Client: An arginine juts from a helix of bacterial molybdopterin adenylyltransferase, one turn from a lysine, at the site facing my 75-residue minibinder.

The target is: MRVGILTISDLGAVGQRADTSGDAILDWAAERGYEVVVRSIVADETDRIAGKLARWADSNEVDVVLTTGGTGLTERDVTPEATAAILEREAEGIAEAIRAASGPGFPRAWLSRGRAGTRGKTLIVNLPGSTNGVNEGLAVLAQFLDHAVDLLRGADTGHQAPETASHG

The starting binder is: SRAERRRRIRRMMRLVRRILRRTERSEREGERLKAARNEATSEEEIARQDDQMRDLVHLRGVLLRKLRRLRRALQ

This is the structural model for those sequences.
Amino acid sequence: MRVGILTISDLGAVGQRADTSGDAILDWAAERGYEVVVRSIVADETDRIAGKLARWADSNEVDVVLTTGGTGLTERDVTPEATAAILEREAEGIAEAIRAASGPGFPRAWLSRGRAGTRGKTLIVNLPGSTNGVNEGLAVLAQFLDHAVDLLRGADTGHQAPETASHG
Amino acid sequence: SRAERRRRIRRMMRLVRRILRRTERSEREGERLKAARNEATSEEEIARQDDQMRDLVHLRGVLLRKLRRLRRALQ
């Protein structure tokens, strides 16, 4: 599996904050045997986020993009809007599952406006900005991420499906 | 019905306006990056700004294709 990691952080983008949440995603991907093929930090600007997401998805070199940061309620929290602008299909259940996993033990998780969905053959998932939120979201994703990516890759190769169903 | 068609057209026009605003913001951001690149003093800064410019150029293409699709749906 080929992973892209995008950290959304005004301070991180200018080198004034360590990217601990992005590092958590990197470590998790390594533990699962995934390859991180791209990684970047961008400021909390809608067009920078949307442009990076779209270019990575449209490259056909990334199976999943995991974002961290910019999903709260402040005016600078624009990751959900930037993500929605370039998604082709929304997967609301993924974002709901991530919030639900944290919500009972950490009610502030219900304030997250993170989204998830697809563009081409790439799954895009917004994770919270905190390392704890990232780890909880990754635990949810681990349950179905391989299958979700397999479905996206198989959708383009459906013409090569075996003839077992058509000869009934 | 005519009322359902009018609601659909209004919704599509809101989407068109949103795309136009995003396109305009992308153009202004591109101009800011171009100016910052002209003032850059390190190869790392130039490379970062060129990468961001590639992202904005790509986004503009995405937005323009989306706009063309919505315009066809309005016809």

Consultant: Every structure and outcome here comes from computation, with nothing measured. Each round is compared with the parent sequence, the best design so far, and only improvements are carried forward.

Client: Binder Arg48, on helix 2, has no lasting target contact. What does R48K do to engagement?

Consultant: Probably nothing, by prediction. The lysine hydrogen bonds to the backbone of target Ala13, away from the main site, without evident benefit.

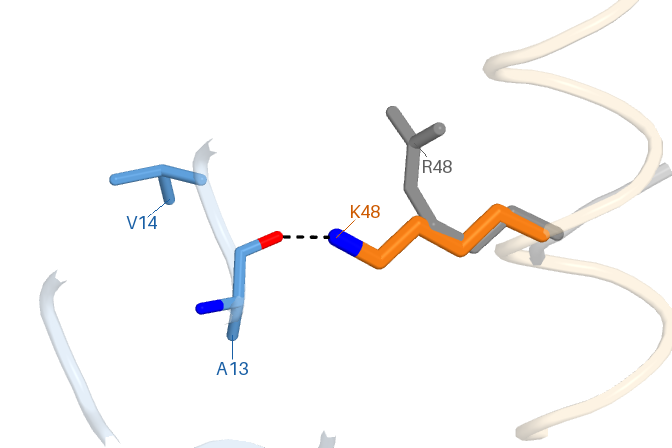
R48K near target Ala13 and Val14, with the old side chain gray, the new one orange and target residues blue. Dashes in these pictures mark polar contacts in a single prediction; only those that persist from model to model count as bonds in the text.

Client: Binder Gln52 grazes target Arg48. Is Q52E favourable?

Consultant: It is predicted to be neutral. Glutamate forms a salt bridge with that arginine, but the cost of taking water from both charges may cancel the gain.

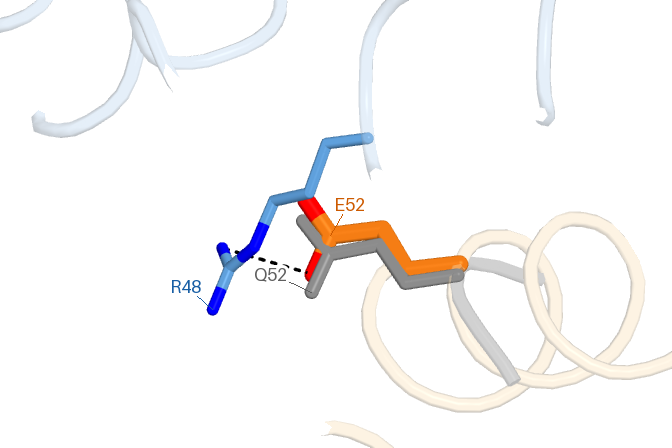
Q52E beside target Arg48.

Client: Binder Leu59, on helix 2, rests against target Asp47, Ala50 and Gly51. Does L59Y hurt or help?

Consultant: It helps predicted binding and joins the parent sequence. Tyrosine keeps those contacts and reaches target Ile86, while binder Glu29 and Leu33 settle against target Arg48. The broader packing may explain the gain in this background.

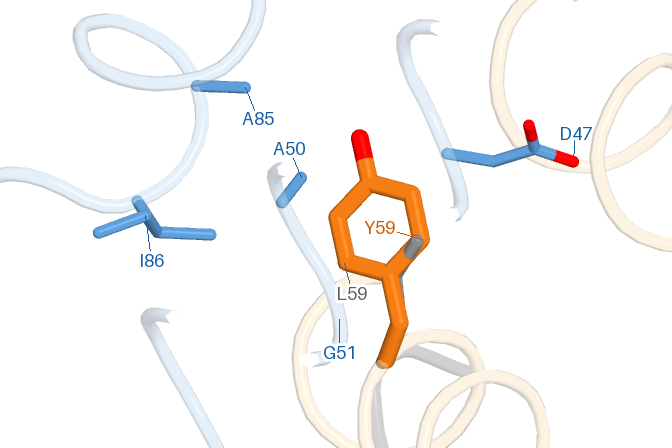
L59Y among target Asp47, Ala50, Gly51, Ala85 and Ile86.

Client: Binder Val62 lies against target Arg119. Briefly, V62D and binding?

Consultant: No computed effect to speak of. Aspartate forms a salt bridge with Arg119, but binder Lys66 also ends up near that arginine, and their repulsion may offset it.

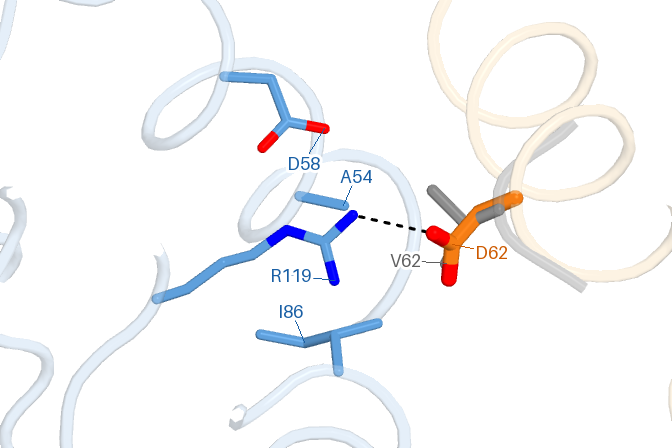
V62D with target Ala54, Asp58, Ile86 and Arg119.

Client: Binder Arg22, on helix 1, leans on target Ala85. Should I prioritize R22K?

Consultant: There is no particular reason here, as modelled binding is about unchanged. Lysine only brushes target Asp47 and Ala85, while binder Arg25 gains a salt bridge to Asp47, perhaps an even trade.

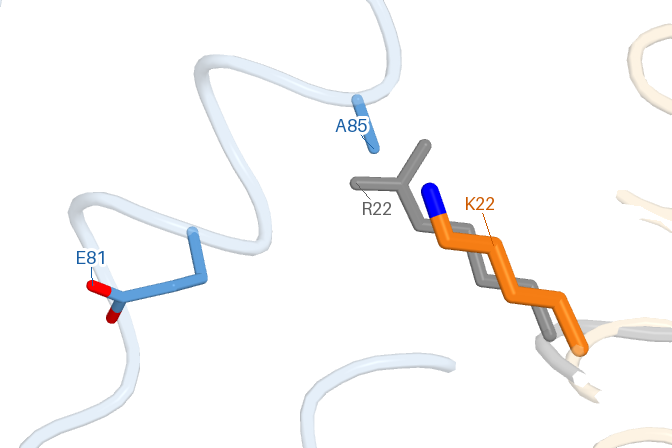
R22K near target Glu81 and Ala85.

Client: Binder Gln52 now hydrogen bonds to target Arg48. Does the Q52T variant lose affinity?

Consultant: No, it gains predicted affinity, making the parent sequence Q52T/L59Y. Threonine nestles against that arginine, binder Glu29 loses its hold on it, and binder Ser26 gains hydrogen bonds to target Asp47 and Arg48. Glu29 also stops crowding the like charge of target Glu45. A side chain shorter than glutamine or glutamate may allow this rearrangement.

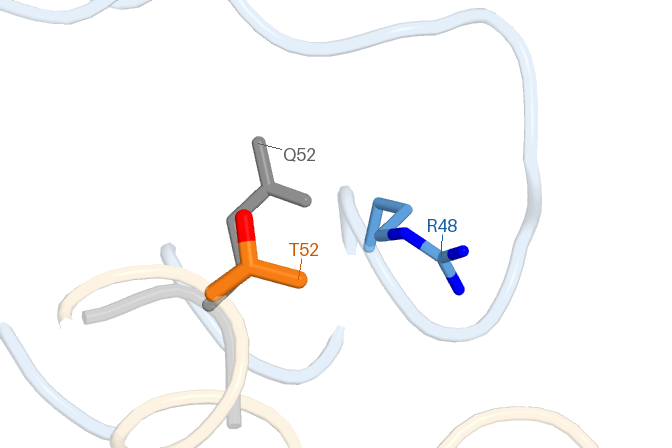
Q52T beside target Arg48.

Client: Binder Asp55, on helix 2, sits against target Gly51 and Lys52 and forms salt bridges with Lys52 and Arg55. Predict the consequence of D55S.

Consultant: Much weaker engagement is expected. Serine still touches Gly51 and hydrogen bonds to Arg55, but both salt bridges disappear. A neutral hydroxyl apparently cannot replace a charge between two basic residues.

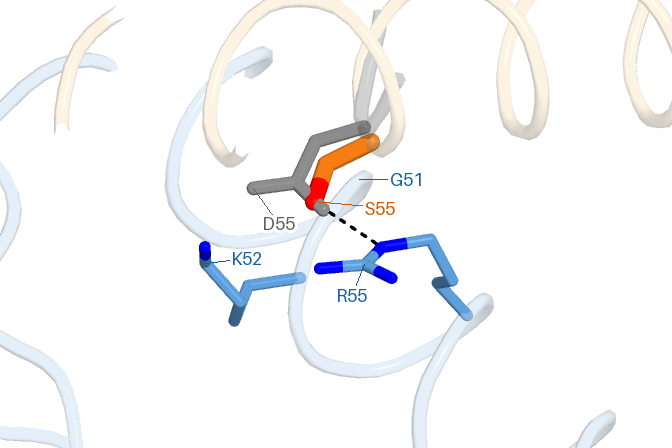
D55S with target Gly51, Lys52 and Arg55.

Client: Binder Val62 now only skims target Ala54, Asp58 and Arg119. Is V62I a favourable change?

Consultant: Neither favourable nor harmful in the model. Isoleucine skims the same residues, so its extra carbon seems to find nothing to fill.

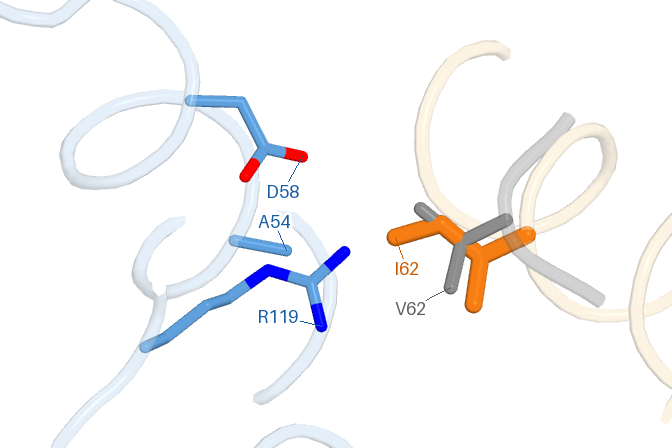
V62I near target Ala54, Asp58 and Arg119.

Client: Back to binder Asp55, which bridges target Lys52 and Arg55. Say whether D55W hurts or helps.

Consultant: It hurts predicted binding badly. The binder cannot be placed reliably, so its contacts are unknown. Tryptophan removes the charge and is probably too bulky to lie over target Gly51.

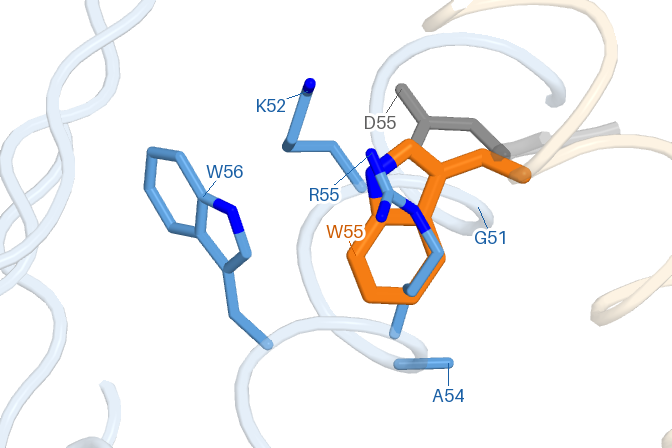
D55W laid onto the earlier design's pose, with target Gly51, Lys52 and Arg55.

Client: Binder Ser26, on helix 1, hydrogen bonds to target Asp47 and Arg48. In short, S26T and binding?

Consultant: The mutation is predicted to impair it. Threonine bonds to Asp47 but not Arg48, and binder His58 loses its bond to the backbone of target Ala54. The added methyl may disturb the fit more than new salt bridges from binder Arg25 and Glu29 can repay.

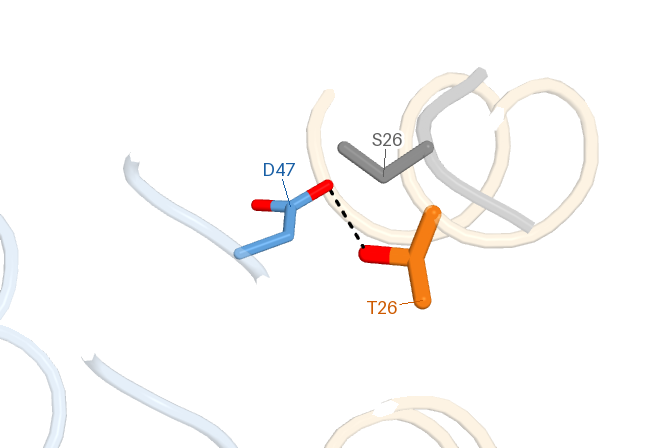
S26T beside target Asp47, with the old binder laid onto the new pose.

Client: Binder Arg22 now forms a salt bridge with target Glu45. Does R22K deserve priority on this parent sequence?

Consultant: Yes, computed binding rises, and the parent sequence becomes R22K/Q52T/L59Y. Lysine pairs with target Asp47 instead. The same mutation is neutral without Q52T, which suggests that Thr52 changes how helix 1 meets these acidic residues.

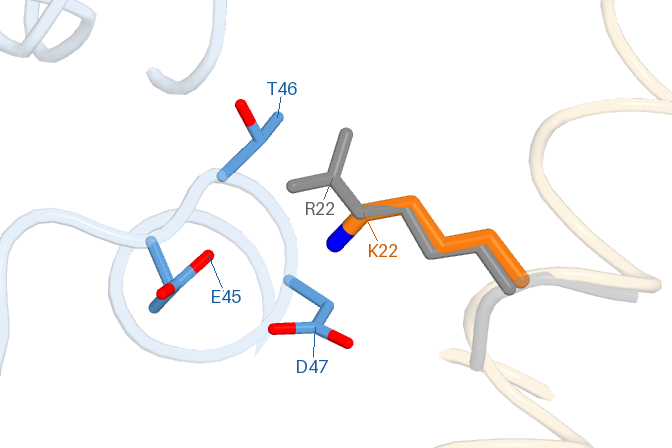
R22K with target Glu45, Thr46 and Asp47.

Client: Does D55Q, replacing the binder aspartate paired with target Lys52 and Arg55, cost affinity?

Consultant: Yes, a large loss is predicted. Glutamine touches both residues without salt bridges, and binder Asp51 loses its own bridges to them. Together with serine and tryptophan, this points to a need for negative charge here.

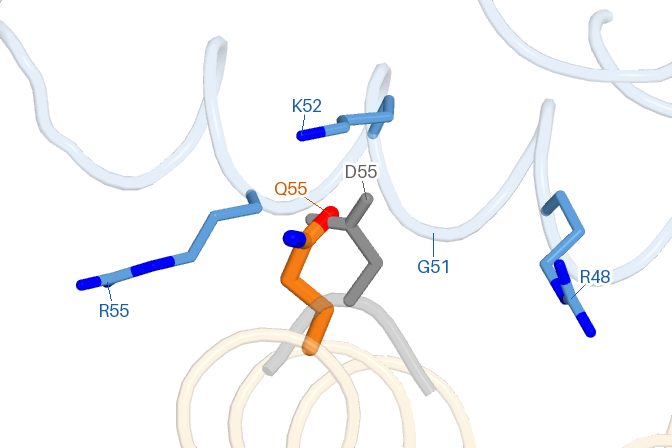
D55Q among target Arg48, Gly51, Lys52 and Arg55.

Client: Binder Asp55 still covers target Gly51 and bridges Lys52 and Arg55. What does D55W do to engagement with R22K present?

Consultant: The model makes it far weaker. Again no trustworthy arrangement emerges, and lost charge plus added bulk remain the likely causes.

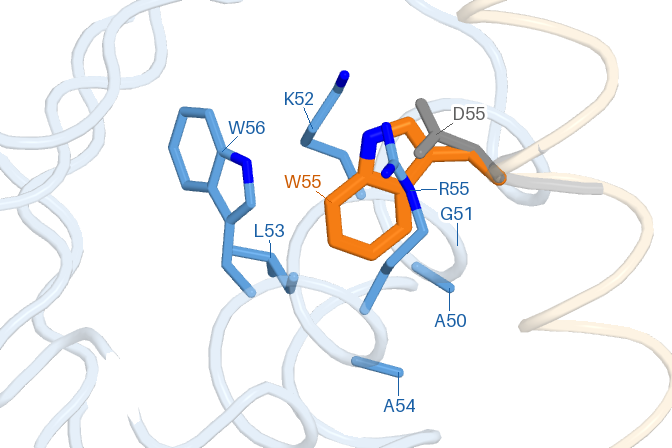
D55W overlaid on the earlier design's pose, near target Gly51, Lys52, Ala54 and Arg55.

Client: Binder His58 lies against target Ala54, Arg55 and Asp58, hydrogen bonding to Asp58 and the Ala54 backbone. Would H58D be favourable?

Consultant: No, it is predicted to be strongly unfavourable. Aspartate gains a salt bridge to target Arg55 but gives up both hydrogen bonds, and binder Tyr59 loses its packing against target Gly51 and Ile86. Repulsion from target Asp58 may contribute too.

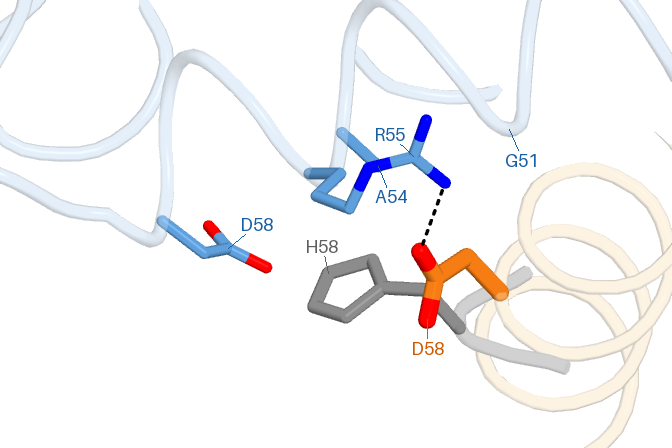
H58D with target Gly51, Ala54, Arg55 and Asp58.

Client: Binder Tyr59 contacts target Asp47, Ala50, Gly51 and Ile86. Does reverting it with Y59L help or hurt?

Consultant: It helps modelled binding, leaving R22K/Q52T as the parent sequence. Leucine gives up only Ile86, while on helix 1 binder Leu15, Ile19 and Lys22 gain packing against target Glu81, Thr46 and Glu45, respectively. Tyrosine fares better in the starting background, so perhaps the smaller residue lets helix 1 close in only once the other mutations are present.

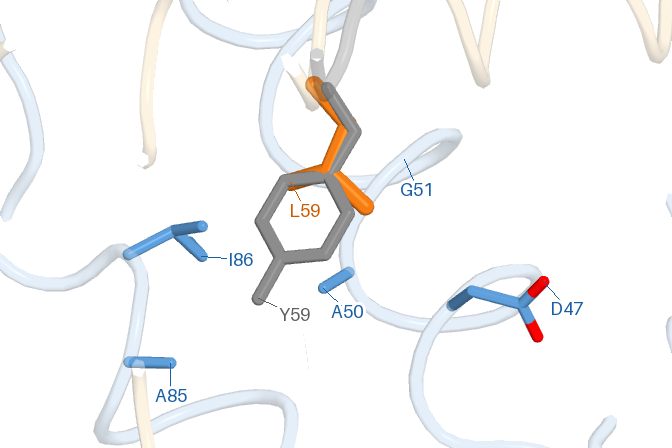
Y59L among target Asp47, Ala50, Gly51, Ala85 and Ile86.

Client: Binder Leu63, on helix 2, hardly reaches target Ala85. Should I put L63W high on my list?

Consultant: No, expected binding falls sharply. Tryptophan presses against Ala85, but the binder shifts and those new helix 1 contacts vanish. The large ring probably acts as a wedge.

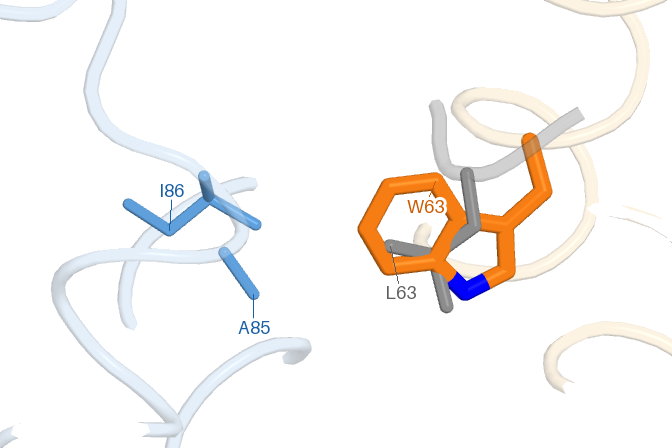
L63W beside target Ala85 and Ile86.

Client: Binder Arg28, on helix 1, makes no persistent target contact. Does R28A lose affinity?

Consultant: No, predicted affinity is preserved. Alanine also stays clear of the target, so this side chain seems to matter little to the interface.

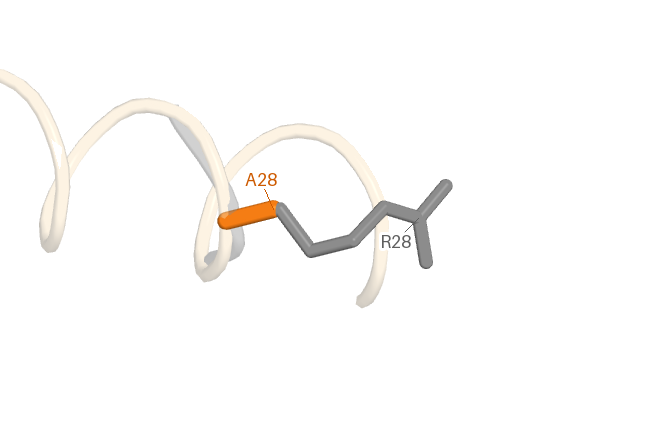
R28A, with no target residue close enough to draw.

Client: Binder Ala73, near the end of helix 2, also lacks a stable target contact. What follows from A73Q?

Consultant: Probably no change in modelled engagement. Glutamine finds no partner either, presumably being too far from the site.

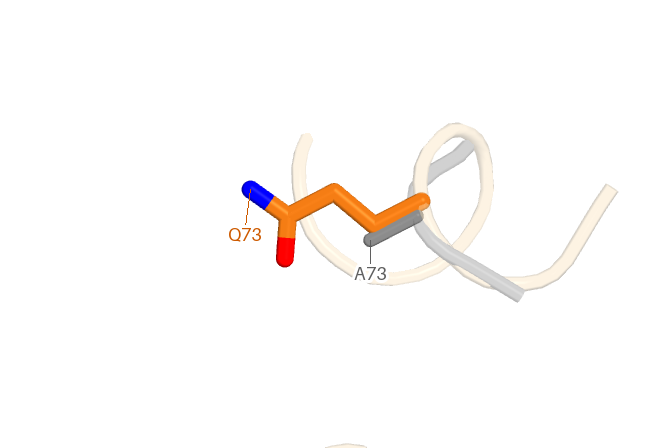
A73Q, with no target residue near enough to show.

Client: Which design comes out best, and what does this target want?

Consultant: The best is R22K/Q52T, with a confidently modelled interface and far better predicted binding than the start: SRAERRRRIRRMMRLVRRILRKTERSEREGERLKAARNEATSEEEIARQDDTMRDLVHLRGVLLRKLRRLRRALQ

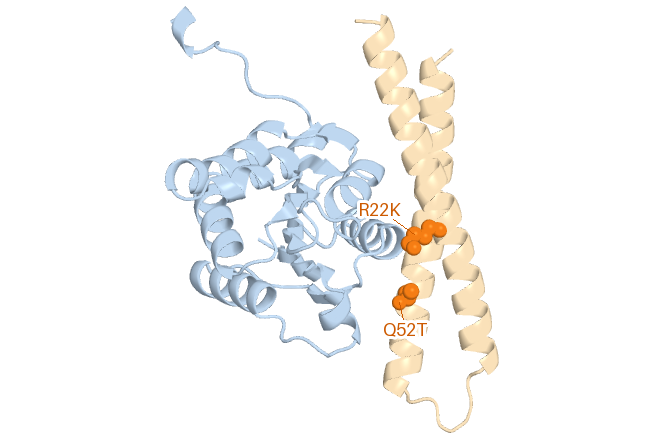
The whole final complex, with the target pale blue, the binder pale orange and the R22K/Q52T side chains as orange spheres.

Consultant: The predictions favor a helix 2 that offers acidic Asp51 and Asp55 to target Lys52 and Arg55, with binder His58 hydrogen bonding to target Asp58. Compact binder Thr52 suits target Arg48. Binder position 59 wants a hydrophobic side chain over target Ala50 and Gly51, preferably leucine once Lys22 and Thr52 are present. Further along, binder Lys66 bonds to the backbone of target Ala84, Ala85 and Leu87, though no mutation tests it.

On helix 1, they favor binder Lys22 beside target Glu45 and Asp47, a small serine at 26 bonding to Asp47, and room for binder Leu15 and Ile19 to pack. They argue against removing the charge at binder position 55, or placing aspartate at 58, tryptophan at 63 or threonine at 26. Extra salt bridges from positions 52 and 62 bring no predicted gain, so judge each new contact by what happens across the rest of the interface.